Binder design against a DUF4325 domain-containing protein from Lachnospiraceae

The site on this target combines a tryptophan and an isoleucine with loops rich in serine and asparagine, flanked by charged side chains. A binder must cover the hydrophobic groups while replacing the hydrogen bonds that their polar neighbours would otherwise make with water. Every structure and outcome here is computed, and none rests on a binding measurement.

Target sequence: MEKINLLNFRSNGSKIFSGRDKGIDARKKLKLNELDSQEQKIEVIVPKDTWSINSSFFGGLFESSIINLKEDGFRKKYIFKFDDGAALSEELQHNIDEGIYESLKDI

Starting binder, a 78-residue minibinder: SKEEENAVEELGSLQKVAWRRYKKAMSGNKEYREEFLKLASEGFELLDSIASKFPSLKDRVDFVRNFIQKFVKEVLAQ

Predicted structure:
Amino acid sequence: MEKINLLNFRSNGSKIFSGRDKGIDARKKLKLNELDSQEQKIEVIVPKDTWSINSSFFGGLFESSIINLKEDGFRKKYIFKFDDGAALSEELQHNIDEGIYESLKDI
Amino acid sequence: SKEEENAVEELGSLQKVAWRRYKKAMSGNKEYREEFLKLASEGFELLDSIASKFPSLKDRVDFVRNFIQKFVKEVLAQ
């Protein structure tokens, strides 16, 4: 299982993941186009102190993956966890669900 | 600018998170109260940073600061 860590892609001094441009930059640096072509699952590590993952950032990072894999395929391939291995909070899981919805609503 | 637009997003997100955690803090649970007060303290630091970096956003920052300060007052009074 491949692991990617989101820690370095938050705004300076912020516990919020925001900005489509920052999501696009993160996608490039994490090489997600390459990882999407592989069969292995991807574990996405979210810092435990995260307040929010905004749909703009999420879309910049994952919209291409969601479109190509469809919602079901994306949810099966991408596993979101905190760095201690715990499942995300309800609040952050809601942010992810909203991000997936926003990526698909104009298709 | 994109940096300014992202800061506006952060203000909105902070406001939403503060409201959700304020509601939990008002339930009387000690851990939620402590969690909210920690978020408020760190949130004020983010607000100061945004206002310093983007003077044009001062009114929006002040609105969010006042919004959270009212919640802090309510939480501390319970």
């Amino acid at each position: 299982m491949e692991k990617i860590n989101l820690l370095n892609f938050r705004s300076n001094g912020s516990k919020i993941f925001s900005g489509r441009d920052k999501g696009i930059d993160a996608r490039k640096k994490l090489k997600l186009n390459e990882l999407d072509s592989q069969e292995q699952k991807i574990e996405v590590i979210v810092p435990k102190d995260t307040w929010s993952i905004n749909s703009s950032f999420f879309g910049g990072l994952f919209e291409s993956s969601i479109i190509n894999l469809k919602e079901d395929g994306f949810r099966k391939k991408y596993i979101f966890k905190f760095d201690d291995g715990a499942a995300l909070s309800e609040e952050l899981q809601h942010n992810i669900d909203e991000g997936i919805y926003e990526s698909l609503k104009d298709i | 600018s994109k940096e300014e637009e992202n800061a506006v997003e952060e203000l909105g997100s902070l406001q939403k998170v503060a409201w959700r955690r304020y509601k939990k803090a008002m339930s009387g649970n000690k851990e939620y109260r402590e969690e909210f007060l920690k978020l408020a303290s760190e949130g004020f630091e983010l607000l100061d940073s945004i206002a310093s970096k983007f003077p044009s956003l001062k009114d929006r920052v002040d609105f969010v600061r006042n919004f959270i300060q009212k919640f802090v007052k309510e939480v501390l009074a319970q």

Initially, the binder's first helix runs from target Asp21, past Ile16 and Asn54, to Trp51 and Glu91, while its second helix meets target Trp51 and Lys15. Each step makes swaps in the parent, the best binder so far, and is judged against it.

1. The swap p.Glu10Asp is expected to enhance affinity. In the first helix, Glu10 hydrogen-bonds to target Ser11 and Ser14, whereas Asp10 bonds to target Ser18 and still rests against Ile16. The shorter acid seems to fit this loop better, and the variant becomes the parent.

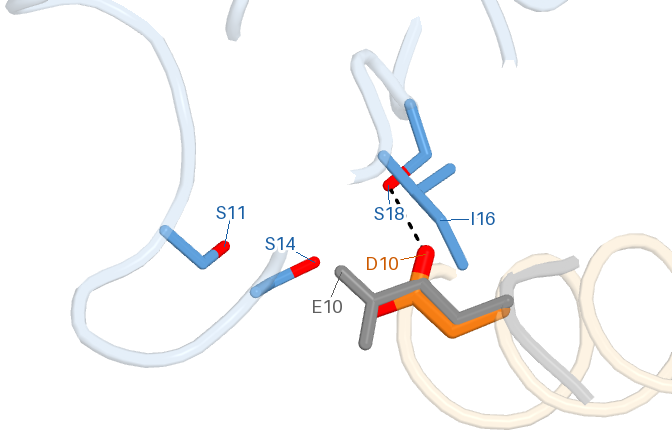
The swap p.Glu10Asp beside target Ser11, Ser14, Ile16 and Ser18, with the old side chain gray, the new one orange and target residues blue. In every panel, a dashed line is a polar contact in that particular model; the text goes by what most predictions agree on, which may be fewer bonds.

2. With p.Asp10Pro + p.Ser13Val + p.Leu39Gln, predicted binding is greatly reduced, and no reliable complex emerges. In the parent, Asp10 and Ser13 hydrogen-bond to target Ser18 and Asn54, and Leu39 of the second helix touches target Trp51. Neither proline nor valine offers such side-chain bonds, and proline may also distort the helix.

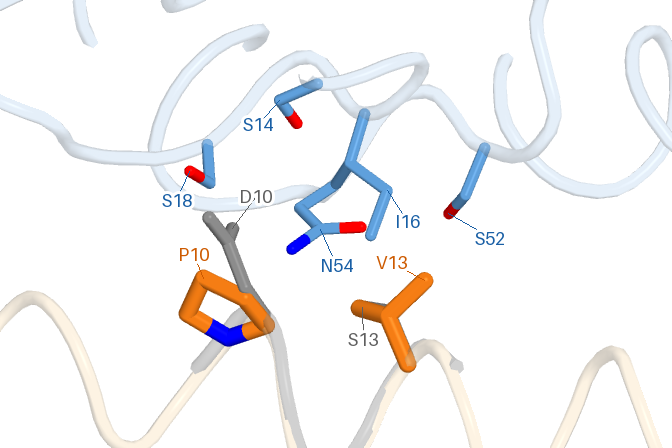
The swaps p.Asp10Pro + p.Ser13Val, overlaid on the parent's pose, near target Ile16, Ser18 and Asn54.

3. The pair p.Ser13Tyr + p.Leu39Trp is predicted to bind far worse. Its placement is uncertain, so new contacts cannot be assigned. Ser13 lies against target Ile16 and Asn54, where a large ring may not fit, although Trp39 could also be responsible.

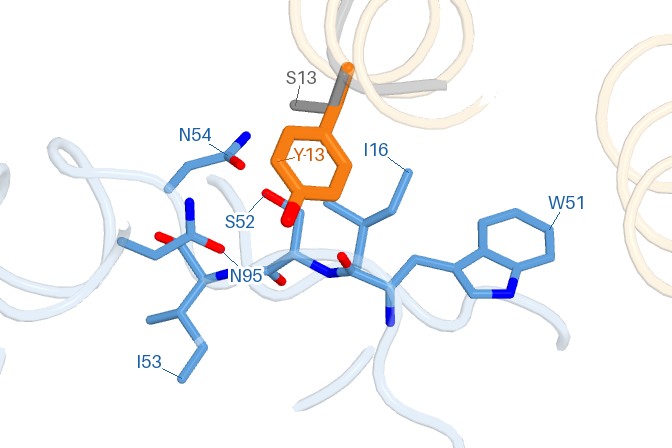
The swap p.Ser13Tyr, overlaid on the parent's pose, near target Ile16, Trp51 and Asn54.

4. Predicted affinity is lower for p.Arg20Ser + p.Glu42Ala. Binder position 20 only grazes target Glu91 with either side chain. Ala42, in the second helix, still touches target Trp51 but lacks the salt bridge from Glu42 to target Lys15. That lost charge pair is a plausible cause, though it is not isolated.

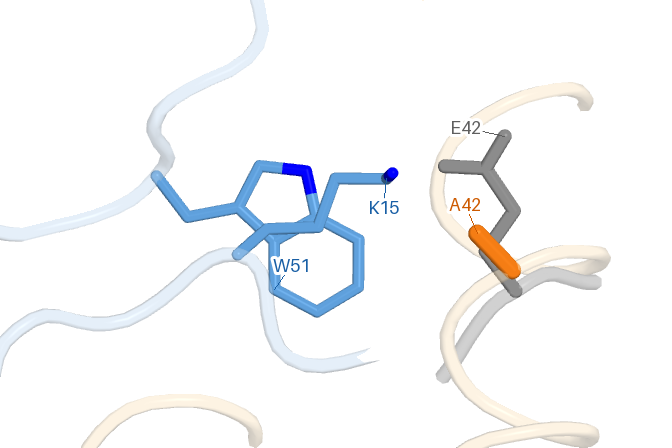
The swap p.Glu42Ala beside target Lys15 and Trp51.

5. The combination p.Lys2Ile + p.Leu14Glu + p.Leu39Lys is predicted to diminish binding sharply, leaving no dependable pose. The parent's Lys2 only brushes target Asp21, but both leucines contact target Trp51. Charged replacements would probably be costly to bury against its indole ring.

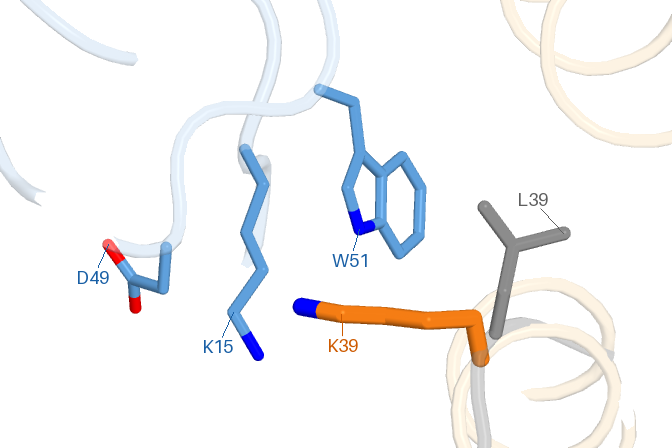
The swap p.Leu39Lys, overlaid on the parent's pose, near target Lys15, Asp49 and Trp51.

6. On its own, p.Glu9Asn is expected to reduce affinity greatly. Binder Glu9 hydrogen-bonds to target Asn54, Ser56 and the Gly19 backbone, whereas Asn9 scarcely reaches Asn54. The links from binder Asn6 to target Asp21 and binder Glu42 to target Lys15 also vanish, suggesting that the long carboxylate anchors the wider interface.

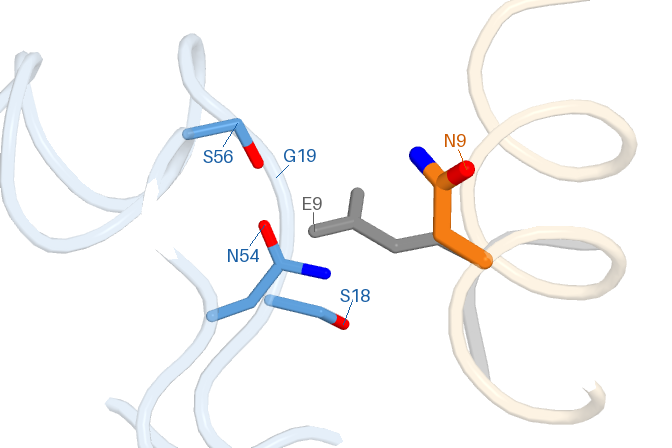
The swap p.Glu9Asn among target Ser18, Gly19, Asn54 and Ser56.

7. For p.Glu9Asp + p.Asp10Arg + p.Glu42Asp, predicted affinity is much lower. Asp9 keeps the bonds to target Asn54 and Ser56 but misses the Gly19 backbone. Arg10 bonds to target Ser11 instead of Ser18, and Asp42 forms no bridge with target Lys15. Charge alone seems insufficient at positions 9 and 42, though the effects cannot be separated.

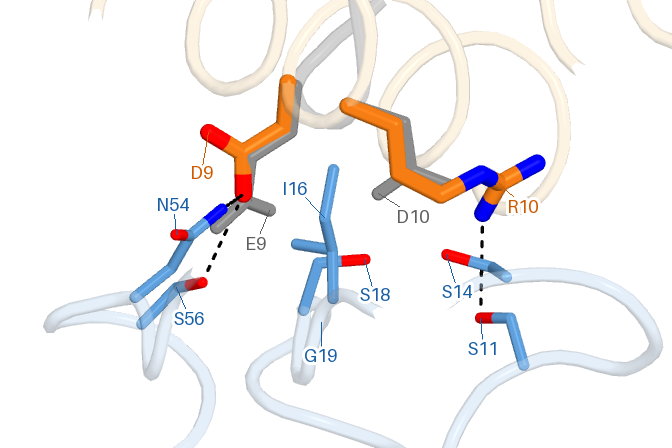
The swaps p.Glu9Asp + p.Asp10Arg near target Ser11, Ser18, Gly19, Asn54 and Ser56.

8. Introducing p.Ser13Ala + p.Leu14Tyr + p.Gly43Val is predicted to diminish binding substantially. Tyr14 touches target Ile16 as well as Trp51, and Val43 makes closer contact with Trp51 than glycine did. However, Ala13 cannot hydrogen-bond to target Asn54, and binder Glu9 loses its hold on target Ser18 and Gly19. The added bulk may displace the first helix from its polar partners.

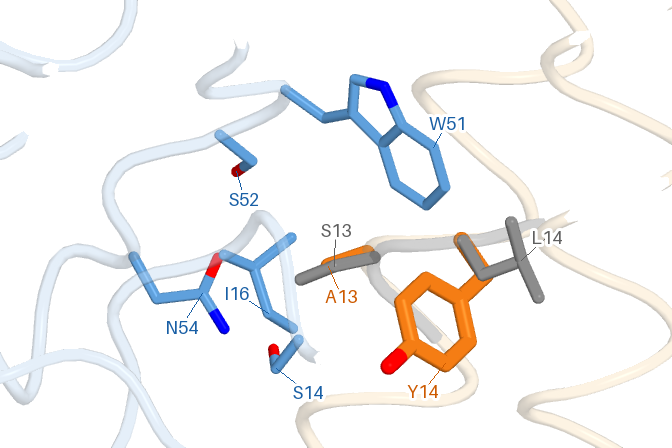
The swaps p.Ser13Ala + p.Leu14Tyr near target Ile16, Trp51 and Asn54.

9. The single swap p.Leu14Asn is predicted to bind far worse, with no credible docked arrangement. An amide replaces the hydrocarbon that lay against target Trp51. As nothing else changes, this suggests that the binder depends on leucine's nonpolar contact here.

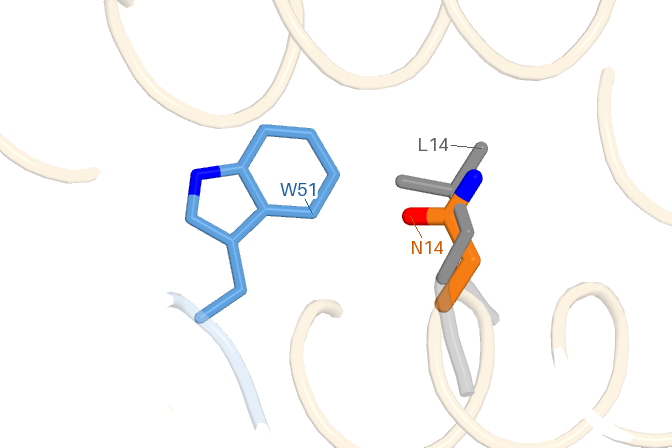
The swap p.Leu14Asn beside target Trp51.

10. Predicted binding falls steeply with p.Asp10Glu + p.Glu42Val. Glu10 returns to target Ser11 and Ser14, giving up Ser18 and Ile16, while Val42 touches target Trp51 but cannot pair with Lys15. Binder Glu9 also loses target Asn54. Reversing step 1 probably explains part of the decline, with the missing salt bridge adding to it.

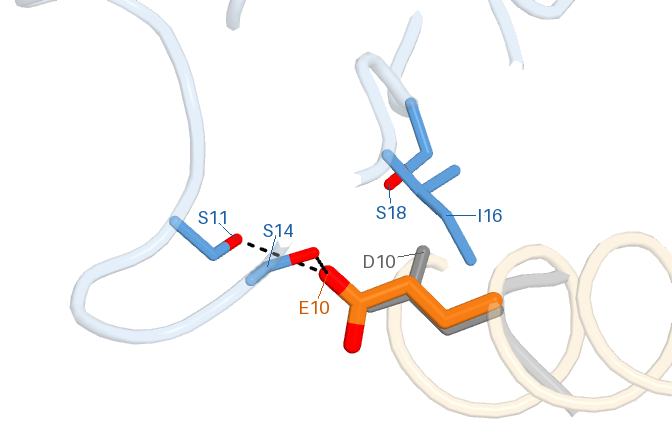
The swap p.Asp10Glu near target Ser11, Ser14, Ile16 and Ser18.

11. The set p.Lys2Met + p.Arg21Gln + p.Leu39Tyr is expected to reduce affinity markedly. Met2 settles against target Asp21, and Tyr39 maintains contact with target Trp51. Gln21, in the first helix, still touches target Glu91 but without arginine's salt bridge, and binder Glu9 parts from target Asn54. These polar losses may outweigh the packing.

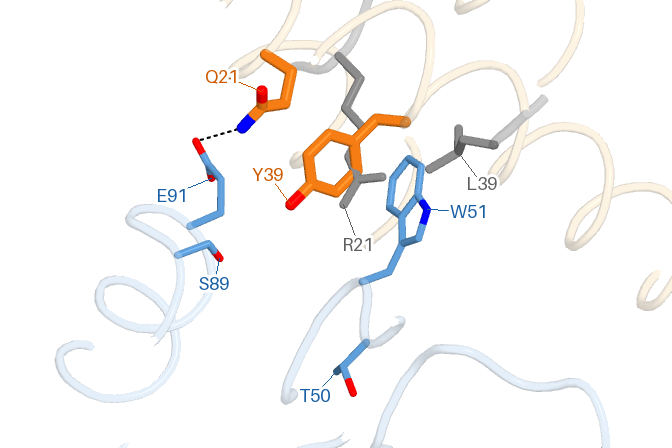
The swaps p.Arg21Gln + p.Leu39Tyr near target Trp51 and Glu91.

12. With p.Leu14Ala + p.Val17Glu, predicted affinity is far lower and the binder's position is unresolved. The original side chains, a helical turn apart, both cover target Trp51. Shrinking one and charging the other probably dismantles this hydrophobic patch.

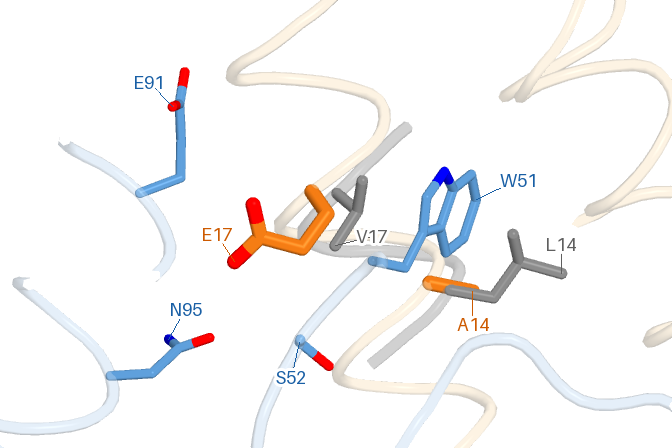
The swaps p.Leu14Ala + p.Val17Glu near target Trp51 and Glu91.

13. The variant p.Arg20Leu + p.Leu46Asp is predicted to bind much worse. Leu20, like arginine, only grazes target Glu91. In the second helix, Asp46 skims target Gly13 to Lys15 and Trp51 without forming a salt bridge, while binder Asp10 loses contact with target Ile16. These modest changes do not clearly explain so large a decline.

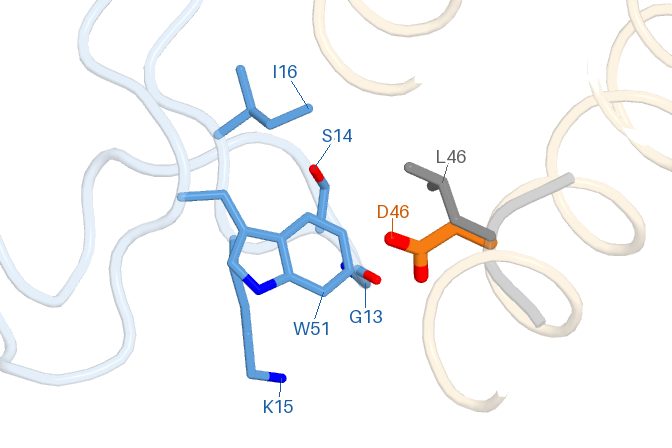
The swap p.Leu46Asp near target Gly13, Ser14, Lys15, Ile16 and Trp51.

14. Together, p.Leu14Glu + p.Arg21His are predicted to diminish binding severely, and no trustworthy complex is obtained. Glutamate replaces a nonpolar partner of target Trp51, and the shorter, mostly neutral histidine is unlikely to preserve the bridge to target Glu91. Given step 9, the change at position 14 might suffice.

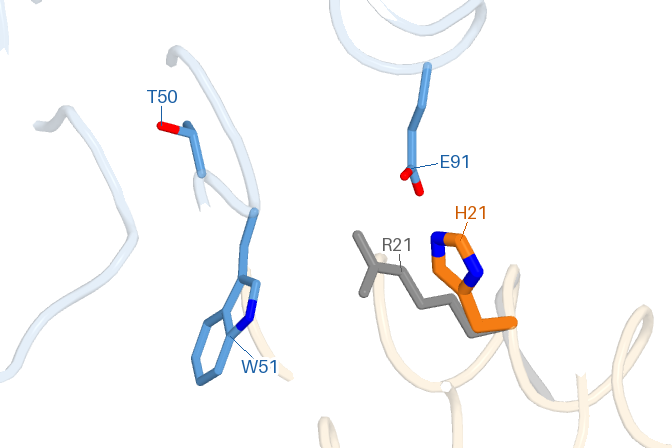
The swap p.Arg21His, overlaid on the parent's pose, near target Thr50, Trp51 and Glu91.

15. Predicted binding is far poorer for p.Asn6Tyr + p.Ser13His + p.Arg21Tyr, whose pose is also uncertain. Rings replace the first helix's polar links to target Asp21, Asn54 and Glu91, respectively. Both crowding and lost bonds are plausible causes.

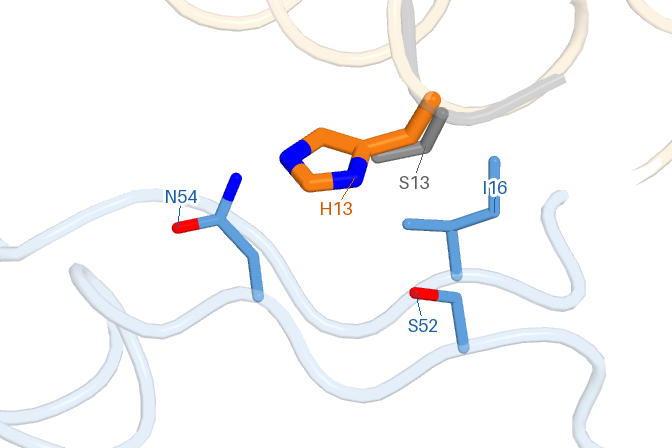
The swap p.Ser13His near target Ile16, Ser52 and Asn54.

16. With p.Tyr22His + p.Leu39Phe, predicted binding is improved. Binder position 22 has no persistent target contact before or after, while Phe39 takes over leucine's contact with target Trp51. Aromatic packing may account for the gain, although an indirect contribution from His22 remains possible. Both swaps pass into the parent.

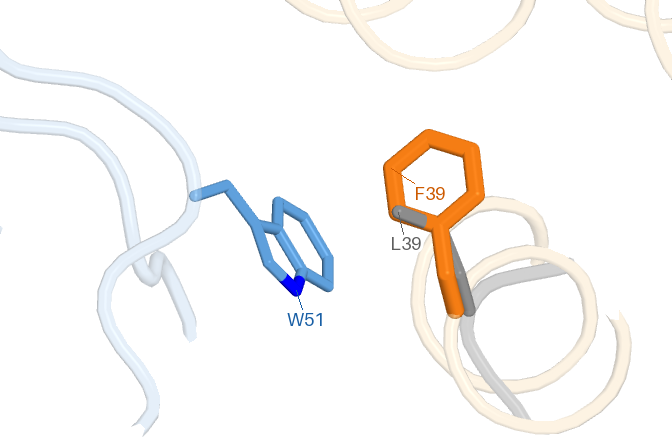
The swap p.Leu39Phe beside target Trp51.

17. Predicted affinity is higher with p.Lys2Ile + p.Ala7Ser + p.Leu46Ala. Ile2 lies against target Asp21, as lysine does in this parent, and position 7 makes no lasting target contact. Ala46 lightly touches target Gly13 and Trp51, giving up leucine's faint contacts with Ser14 and Ile16. The contacts do not explain the gain, but all three swaps are kept.

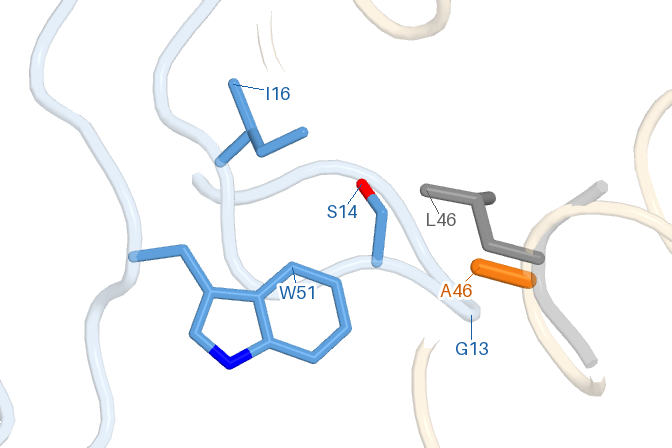
The swap p.Leu46Ala near target Gly13, Ser14, Ile16 and Trp51.

The best design is that of step 17, carrying p.Lys2Ile + p.Ala7Ser + p.Glu10Asp + p.Tyr22His + p.Leu39Phe + p.Leu46Ala. It is predicted to bind far better than the starting binder, with a confidently modelled interface in which binder Arg20 joins Arg21 in bridging to target Glu91.

Final sequence: SIEEENSVEDLGSLQKVAWRRHKKAMSGNKEYREEFLKFASEGFEALDSIASKFPSLKDRVDFVRNFIQKFVKEVLAQ

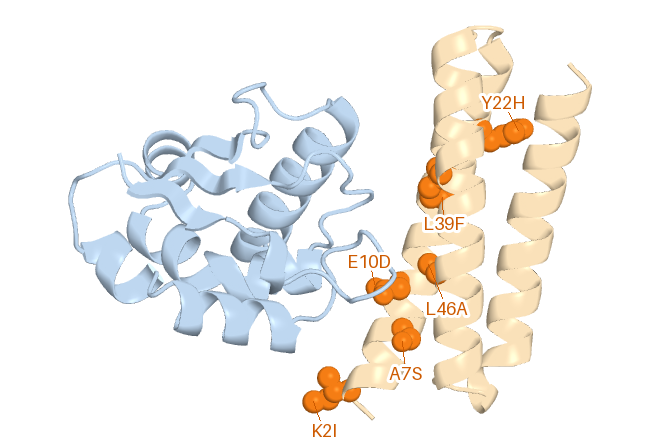
The final complex, with the target pale blue, the binder pale orange and side chains that differ from the start as orange spheres.

For this target, the predictions favor a polar anchor beside a hydrophobic patch. Binder Glu9 should reach target Gly19, Asn54 and Ser56, with the short Asp10 bonding to target Ser18. Target Trp51 calls for nonpolar cover from binder Leu14, Val17 and Phe39. Single swaps support the choices at positions 9, 10 and 14, while the others rest on combined swaps and modelled contacts. On that weaker evidence, the predictions also favor a small hydroxyl at binder position 13 for target Asn54, Asn6 for target Asp21, arginine at 21 for target Glu91, and glutamate at 42 for target Lys15. They argue against shortening Glu9, putting polar or charged groups at 14, 17 or 39, placing rings at 13, and sacrificing the flanking salt bridges.